# Designing a nanobody against PRTRC genetic system protein C

The target is PRTRC genetic system protein C from Victivallis, possibly a single domain of it.

Target sequence: MATRSSSRIFSYNGKVLEDPVPNEPVKKAMEILSVMHPELNNAVLKGPTVGRDGVKHYKIEKRVGNFN

Starting nanobody, numbered sequentially along the chain: QVQLVESGGGSVQAGGSLRLSCAASGTTSSITAVGWFRQAPGKEREGVAALLIRYDYTYYADSVKGRFTVSLDNAKNTVYLQMNSLKPEDTALYYCAANVPVPLYGGGSIRVFYWGQGTQVTVSA

Predicted starting complex, target first:
Amino acid sequence: MATRSSSRIFSYNGKVLEDPVPNEPVKKAMEILSVMHPELNNAVLKGPTVGRDGVKHYKIEKRVGNFN
Amino acid sequence: QVQLVESGGGSVQAGGSLRLSCAASGTTSSITAVGWFRQAPGKEREGVAALLIRYDYTYYADSVKGRFTVSLDNAKNTVYLQMNSLKPEDTALYYCAANVPVPLYGGGSIRVFYWGQGTQVTVSA
């Protein structure tokens, strides 16, 4: 069975975060990143946008509390 | 709510070992993950290790892989960080943090962290 490699990256505030589990669903990667980076505790995942190199780019953004 | 108390820090020579403890109290059944963090003077706090309890999965920063191990004692509500082959660059204030999902009005949830006070680890040559 061929080993799957990640073709995705995550960014937050312009910083690239290392994909902790490139062979797992994006949801699990986001859970690990949220634990390792507590500033992401109220963030949402946007994307992906596919770059010229075919790599999926996910952008992590803080949830906007817009109640008005 | 959740309270955390770290212990086990101290001074050790390079190559030595320490075991840190993170004792949890309060609504501990709501904890879904525990993270270990460290901050050296003049540096940003960095994540060291995580335990995802639901998945029984541990993740380690590259700088500590193979030297540090996270474990859980459910009976004592305590998470441990076993630190082996310590180096001077491991010198830092070490924190544990518990991650708890909290429901939002209208559905969904956010993740809340409860932090310990930290325990100092000093590794000398």

All structures and binding effects described here come from predictions rather than measurements.

1. What does Tyr55Ile + Tyr57Thr, in the nanobody's CDR2, do to the starting design? Prediction: It ranks far better and becomes the reference, on which further mutations are made. Tyr55 only grazed target Glu31, whereas Ile55 rests against target Lys28. Thr57 keeps the contact with Lys28 but gives up those with target Val21 and Ile32. Compact, branched side chains may fit this helix surface more easily than the neighboring rings did, though neither mutation is tested alone.

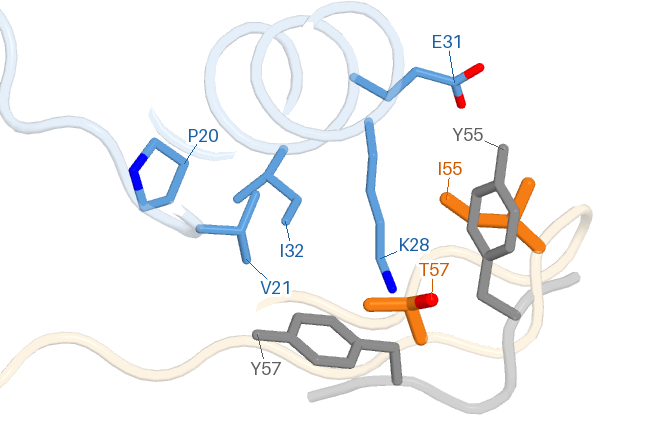
Tyr57Thr and Tyr55Ile near target Lys28, Glu31 and Ile32, with old side chains gray, new ones orange and target residues blue. These views use one predicted model apiece and draw its polar contacts as dashes; the discussion ignores those that don't recur across predictions.

2. How does Asn99Arg + Arg111Tyr in CDR3 compare with the reference? Prediction: The pair is favored by the calculation and is carried forward. Asn99 had no lasting contact, while Arg99 forms a salt bridge with target Glu31 and lies against target Val35. Position 111, already bonded through the backbone to target Asn41, now reaches Asn42 as well. These gains plausibly outweigh the loss of packing by Ile55 on target Lys28 and by Phe113 on target Val35.

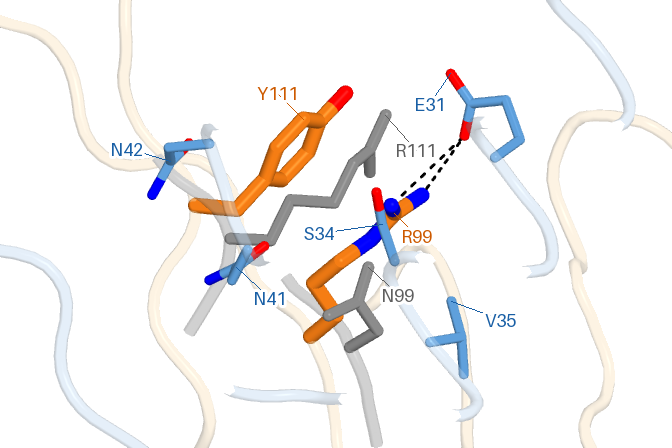
Arg111Tyr and Asn99Arg with target Glu31, Val35, Asn41 and Asn42.

3. What follows from Gly35Lys in CDR1 + Tyr111Phe in CDR3? Prediction: The design ranks far worse, and the reference stands. No reliable complex emerges, so the new contacts are unknown. The binder's Gly35 lay just within reach of the target's Val35, where a long, charged side chain may lack room. Removing the hydroxyl at 111 could also contribute.

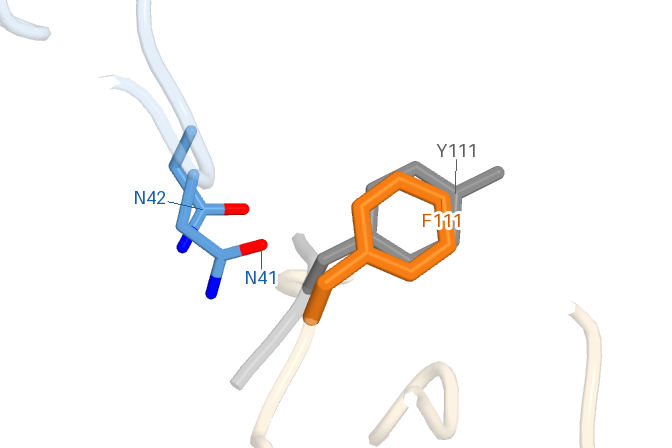
Tyr111Phe beside target Asn41 and Asn42.

4. What is the effect of Thr57Phe in CDR2 + Ile110Asn in CDR3? Prediction: They are expected to hurt and are dropped. Phe57 regains target Val21 and Ile32, and Asn110 adds a hydrogen bond to its existing neighbor, target Asn42. However, Arg99 loses its salt bridge to target Glu31, and both it and Leu52 leave target Val35. Local gains seem to come at the expense of the fit elsewhere.

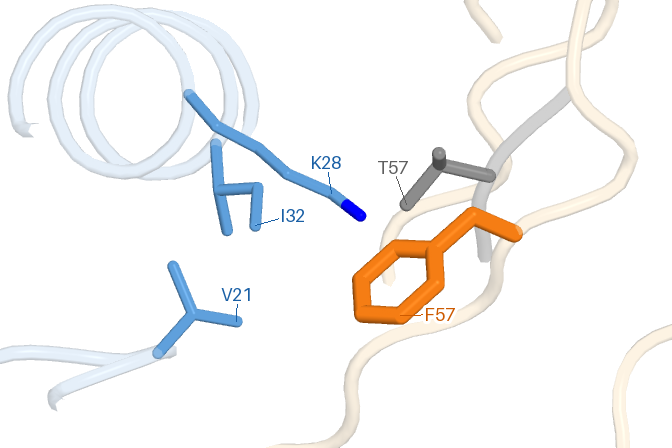
Thr57Phe with target Val21, Lys28 and Ile32.

5. How does CDR2 respond to Ala50Asn + Tyr59Glu? Prediction: This is a far poorer predicted binder, so the reference stays. The chains find no convincing arrangement. Ala50 sat against target Val35 and Met36, and Tyr59 covered target Pro20, Ile32 and Met36. An amide and a carboxylate would likely give up water here without finding polar partners.

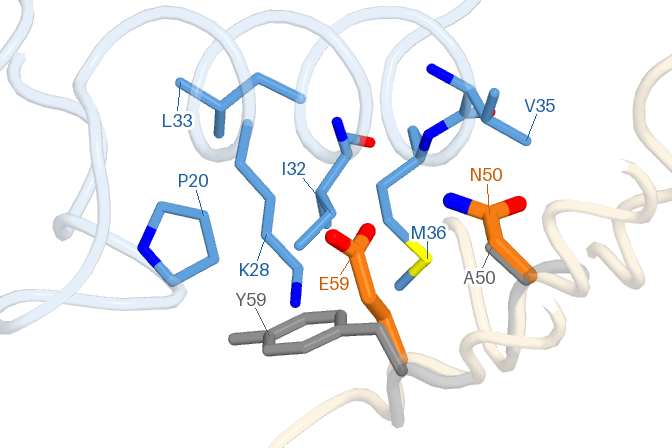
Ala50Asn and Tyr59Glu, overlaid on the earlier design's pose, near target Pro20, Ile32, Val35 and Met36.

6. What comes of Thr32Asp + Ile55Trp + Pro101Arg + Phe113Leu, spread over all three CDRs? Prediction: The combination ranks better and becomes the reference. Ile55 had only faint contact, whereas the broad ring of Trp55 lies across target Lys27, Lys28 and Glu31, whose side chains offer nonpolar stems. Leu113 keeps the packing on target Pro38 and Asn41, and position 101 stays out of contact. On the other hand, Asp32 brings a like charge near target Glu31, and Arg99 slips off target Val35. Tryptophan is a plausible contributor, but the mutations cannot be separated.

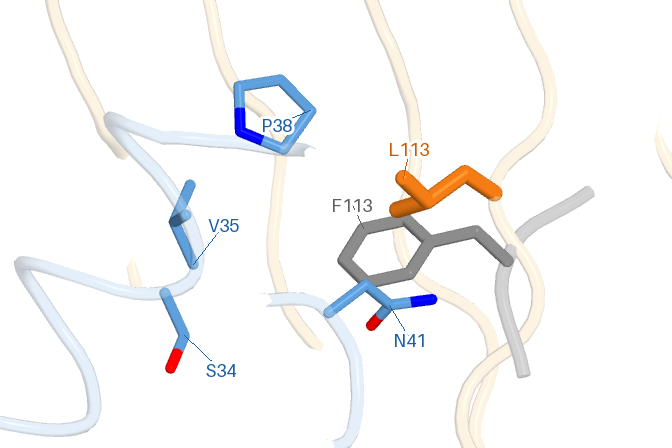
Phe113Leu with target Ser34, Val35, Pro38 and Asn41.

7. Does Arg54Ser in CDR2 + Gly106Ser in CDR3 change anything? Prediction: The design ranks about the same and is not adopted. Neither position holds the target before or after. Arg54 paired with target Glu31 in the starting design, but that salt bridge is already absent from the reference.

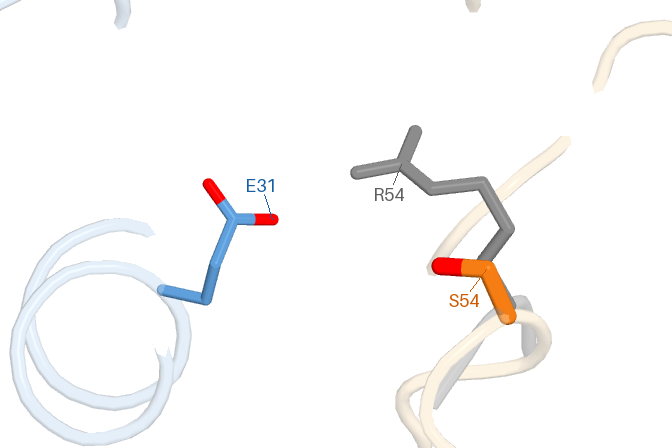
Arg54Ser near target Glu31.

8. What about Tyr105Ser + Gly106Ser in CDR3? Prediction: The calculation shows no real preference, and the reference is kept. Old and new residues alike make no sustained target contact, which probably explains why even a large ring can go.

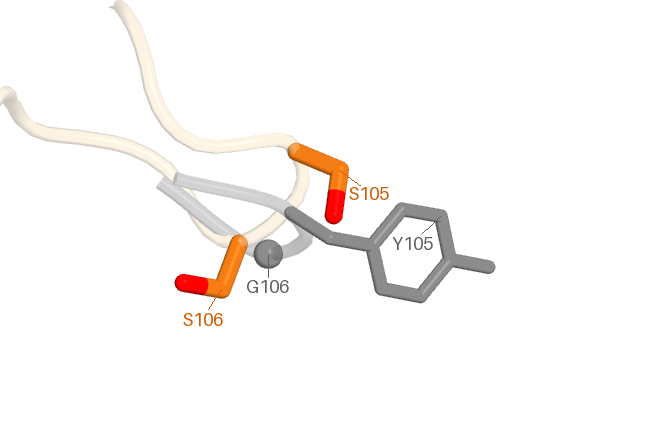
Tyr105Ser and Gly106Ser, with no target residue close enough to draw.

9. How does Ala50Val + Leu52Val in CDR2 fare? Prediction: It is expected neither to help nor to hurt, and is left aside. Val50 still meets target Val35 and Met36, while the shorter Val52 keeps target Glu31 and Ile32 but loses Val35. Trp55 and Tyr59 gain hydrogen bonds to target Glu31 and Glu18, respectively, and Arg54 nears the like-charged target Lys27. The patch appears to tolerate modest aliphatic exchanges.

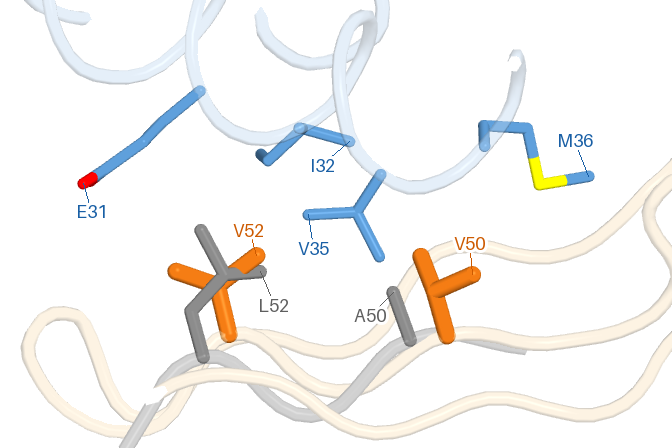
Leu52Val and Ala50Val with target Glu31, Ile32, Val35 and Met36.

10. Where does Tyr59His in CDR2 + Leu113Val in CDR3 place the design? Prediction: It ranks worse and is discarded. His59 meets the same target residues as tyrosine, Pro20, Ile32 and Met36, with a smaller, more polar ring. Val113 loses target Pro38 and only brushes Asn41. Tyr111 trades its backbone bond to target Asn41 for packing. Thinner nonpolar coverage may be the cost, despite new hydrogen bonds from Arg99 to target Ser34 and Asn41.

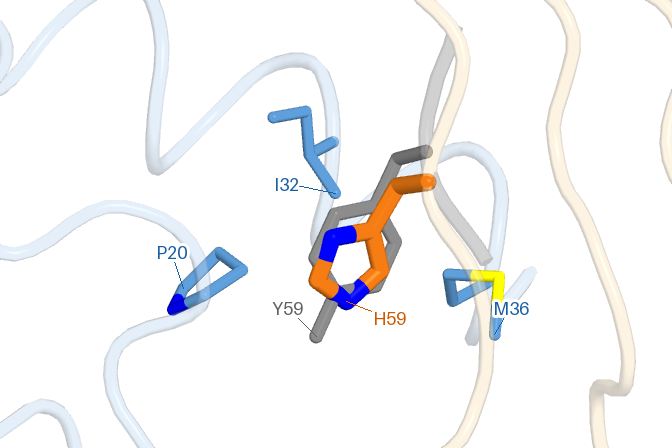
Tyr59His with target Pro20, Ile32 and Met36.

11. What happens with Leu52Tyr + Trp55Tyr in CDR2? Prediction: The calculation strongly disfavors the pair, leaving the reference in place. No dependable binding mode is found. Leu52 fitted against target Glu31, Ile32 and Val35, where a rigid ring may be too bulky. Tyrosine at 55 also offers less surface than tryptophan for target Lys27 and Lys28.

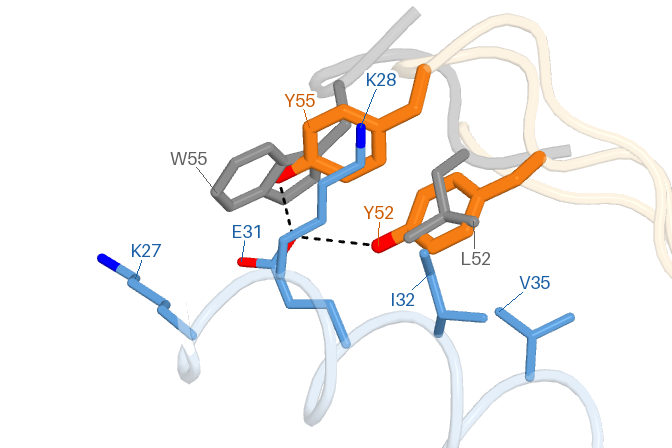
Leu52Tyr and Trp55Tyr near target Lys27, Lys28, Glu31, Ile32 and Val35.

12. What does Ala33Gly in CDR1 + Ala50Pro + Arg54Ile + Thr57His in CDR2 produce? Prediction: A far poorer predicted binder results, and it is set aside. Its placement on the target is uncertain. Both alanines touched target Val35, and Thr57 was hydrogen-bonded to target Lys28, while Arg54 had no stable partner. Glycine removes a methyl group and proline may distort the strand, but no single cause can be picked out.

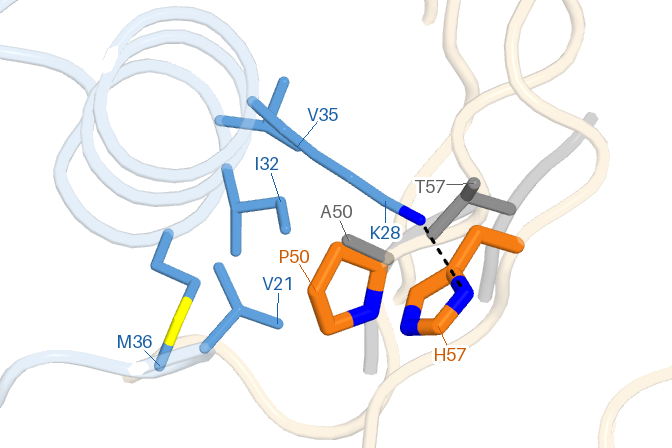
Ala50Pro and Thr57His near target Lys28, Ile32, Val35 and Met36.

13. How is Ala33Phe in CDR1 + Tyr111Phe in CDR3 received? Prediction: It is expected to hurt greatly and is not kept. Phe111 preserves the backbone bonds to target Asn41 and Asn42, and Arg99 gains a bond to target Ser34. Phe33 still touches target Val35, but Ala50 loses both Val35 and Met36. The ring at 33 may prop the surfaces apart, although a cost from the missing hydroxyl at 111 cannot be excluded.

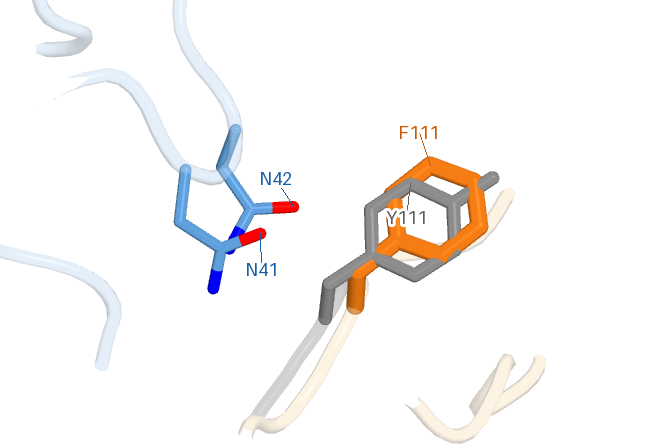
Tyr111Phe with target Asn41 and Asn42.

14. What results from Leu52Ala in CDR2 + Ser109Thr + Val112Ala + Leu113Gln in CDR3? Prediction: The design ranks far worse, so the reference holds. Ala52 retains target Ile32 but loses Glu31 and Val35, and positions 109 and 112 lose faint contacts with target Arg63 and Asn41. Gln113 hydrogen-bonds to target Asn41 and the Val35 backbone, and Trp55 to Glu31. Yet Arg99 swaps its salt bridge for packing on target Ser34 and Val35, Ala50 leaves Val35, and Phe37 leaves target Pro38. The new bonds apparently cannot replace a snug nonpolar center.

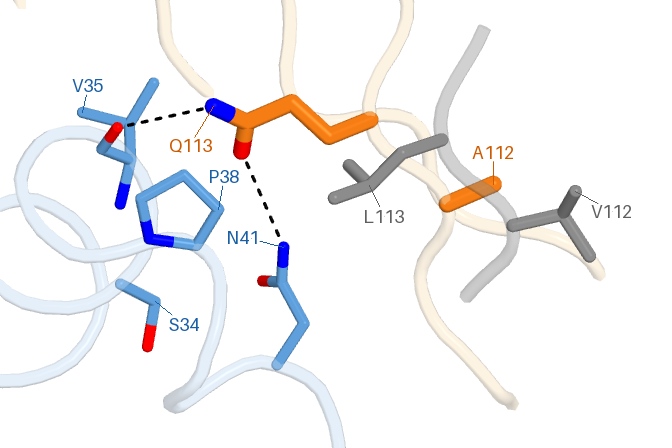
Leu113Gln and Val112Ala with target Ser34, Val35, Pro38 and Asn41.

15. What should be expected of Gly35Trp in CDR1 + Tyr59Leu in CDR2? Prediction: They are heavily disfavored by the calculation and go no further. No credible complex forms. As in design 3, a large residue replaces the glycine beside target Val35, suggesting crowding. Leu59 also removes the flat ring that covered target Pro20, Ile32 and Met36.

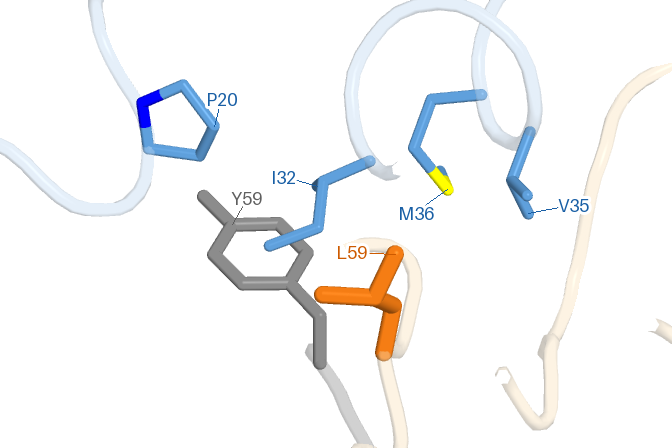
Tyr59Leu near target Pro20, Ile32, Val35 and Met36.

16. How does CDR3 take Ser109Pro + Leu113Tyr? Prediction: This is a poorer predicted binder, and the reference remains. Tyr113 keeps target Pro38 and Asn41 and adds a hydrogen bond to the backbone of target Ser34. Pro109 loses only a glancing contact with target Arg63. These contacts do not explain the decline, though proline might restrict the loop.

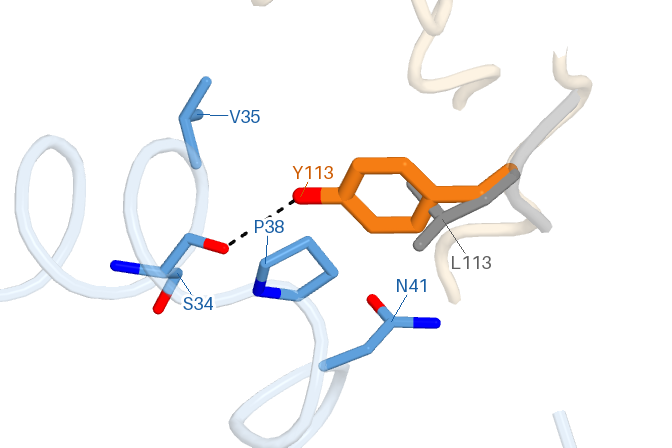
Leu113Tyr with target Ser34, Pro38 and Asn41.

17. What does Arg54Tyr in CDR2 + Leu113Gln in CDR3 bring? Prediction: The pair is expected to hurt and is not retained. Position 54 remains free of the target. Gln113 hydrogen-bonds to target Asn41 but gives up leucine's packing there and on Pro38. Tyr111 exchanges its backbone bond to Asn41 for packing, while Arg99 gains a bond to target Ser34. The resemblance to design 10 suggests that leucine helps seat this loop.

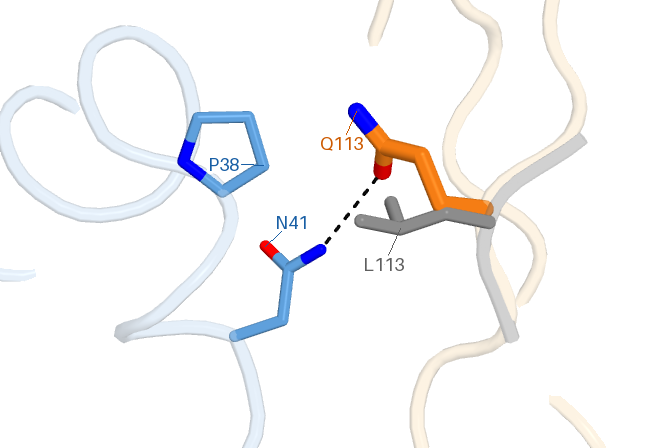
Leu113Gln with target Pro38 and Asn41.

18. How does Tyr59Trp in CDR2 + Arg99Lys in CDR3 compare? Prediction: It ranks far worse and is dropped. Trp59 still covers target Pro20, Ile32 and Met36, and Lys99 keeps the salt bridge to target Glu31 while adding a bond to Ser34. Asp32 moves away from Glu31, but Ala33 and Ala50 both lose target Val35. Even conservative mutations may shift the fit, though the contacts only partly explain so large a fall.

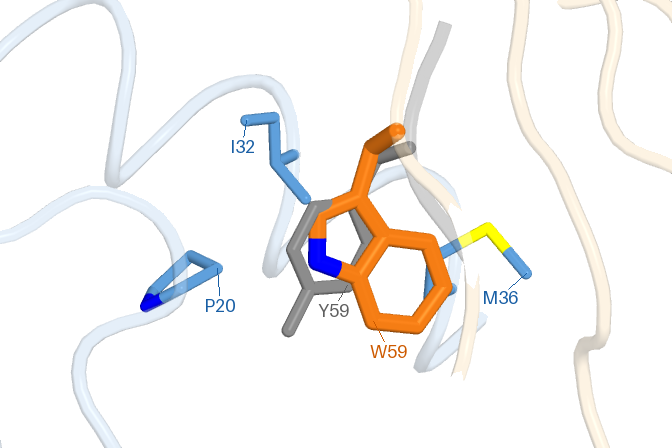
Tyr59Trp with target Pro20, Ile32 and Met36.

19. What is the outcome of Trp55Tyr in CDR2 + Ser109Gly + Tyr111Arg + Leu113Arg in CDR3? Prediction: The set is disfavored by the calculation and is not adopted. Gly109 gains a backbone bond to target Arg63, and Arg111 keeps its backbone bonds while pairing with target Glu31. Arg113 retains its packing and hydrogen-bonds to target Ser34, Val35 and Asn41. However, Tyr55 keeps only Glu31, losing target Lys27 and Lys28, and Ala33 leaves Val35. Lost packing and the crowding of arginines near Arg99 may outweigh the added polar contacts.

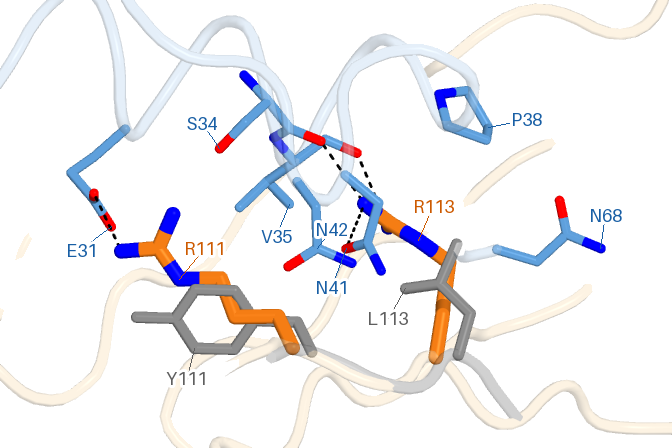
Leu113Arg and Tyr111Arg with target Glu31, Ser34, Val35, Pro38, Asn41 and Asn42.

Design 6 is the best overall and a far better predicted binder than the start, with a moderately confident modelled interface. It carries Thr32Asp + Tyr55Trp + Tyr57Thr + Asn99Arg + Pro101Arg + Arg111Tyr + Phe113Leu.

Final nanobody: QVQLVESGGGSVQAGGSLRLSCAASGTTSSIDAVGWFRQAPGKEREGVAALLIRWDTTYYADSVKGRFTVSLDNAKNTVYLQMNSLKPEDTALYYCAARVRVPLYGGGSIYVLYWGQGTQVTVSA

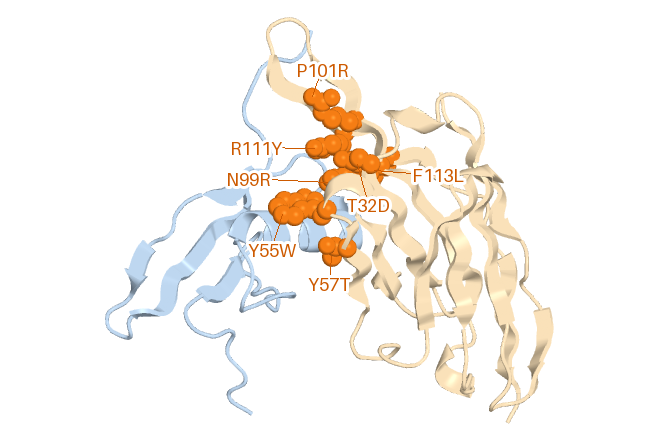
The whole final complex, with the target pale blue, the binder pale orange and side chains that differ from the start as orange spheres.

The predictions favor a close, nonpolar fit over the target's Ile32, Val35 and Met36, although every inference rests on mutations made in combination. On the binder, that means glycine at 35, alanine at 33, small aliphatic residues at 50, leucine or valine at 52, and tyrosine at 59, which also covers target Pro20. Trp55 and the compact Thr57 suit the region around target Lys28, and Arg99 supplies a charge partner for target Glu31. Leu113 and the framework's Phe37 and Trp115 meet target Pro38, while Ile110 and Tyr111 engage the target's Asn41–Asn42 loop, the latter through backbone bonds. Binder positions 54, 105 and 106 appear tolerant.

The calculations argue against bulk at binder positions 33, 35 and 52, polar groups on the nonpolar patch, and trading packing for extra hydrogen bonds. Like charges persist between binder Asp32 and target Glu31, and between binder Asp62 and target Glu18, and whether mutating either aspartate would help the final design is untested.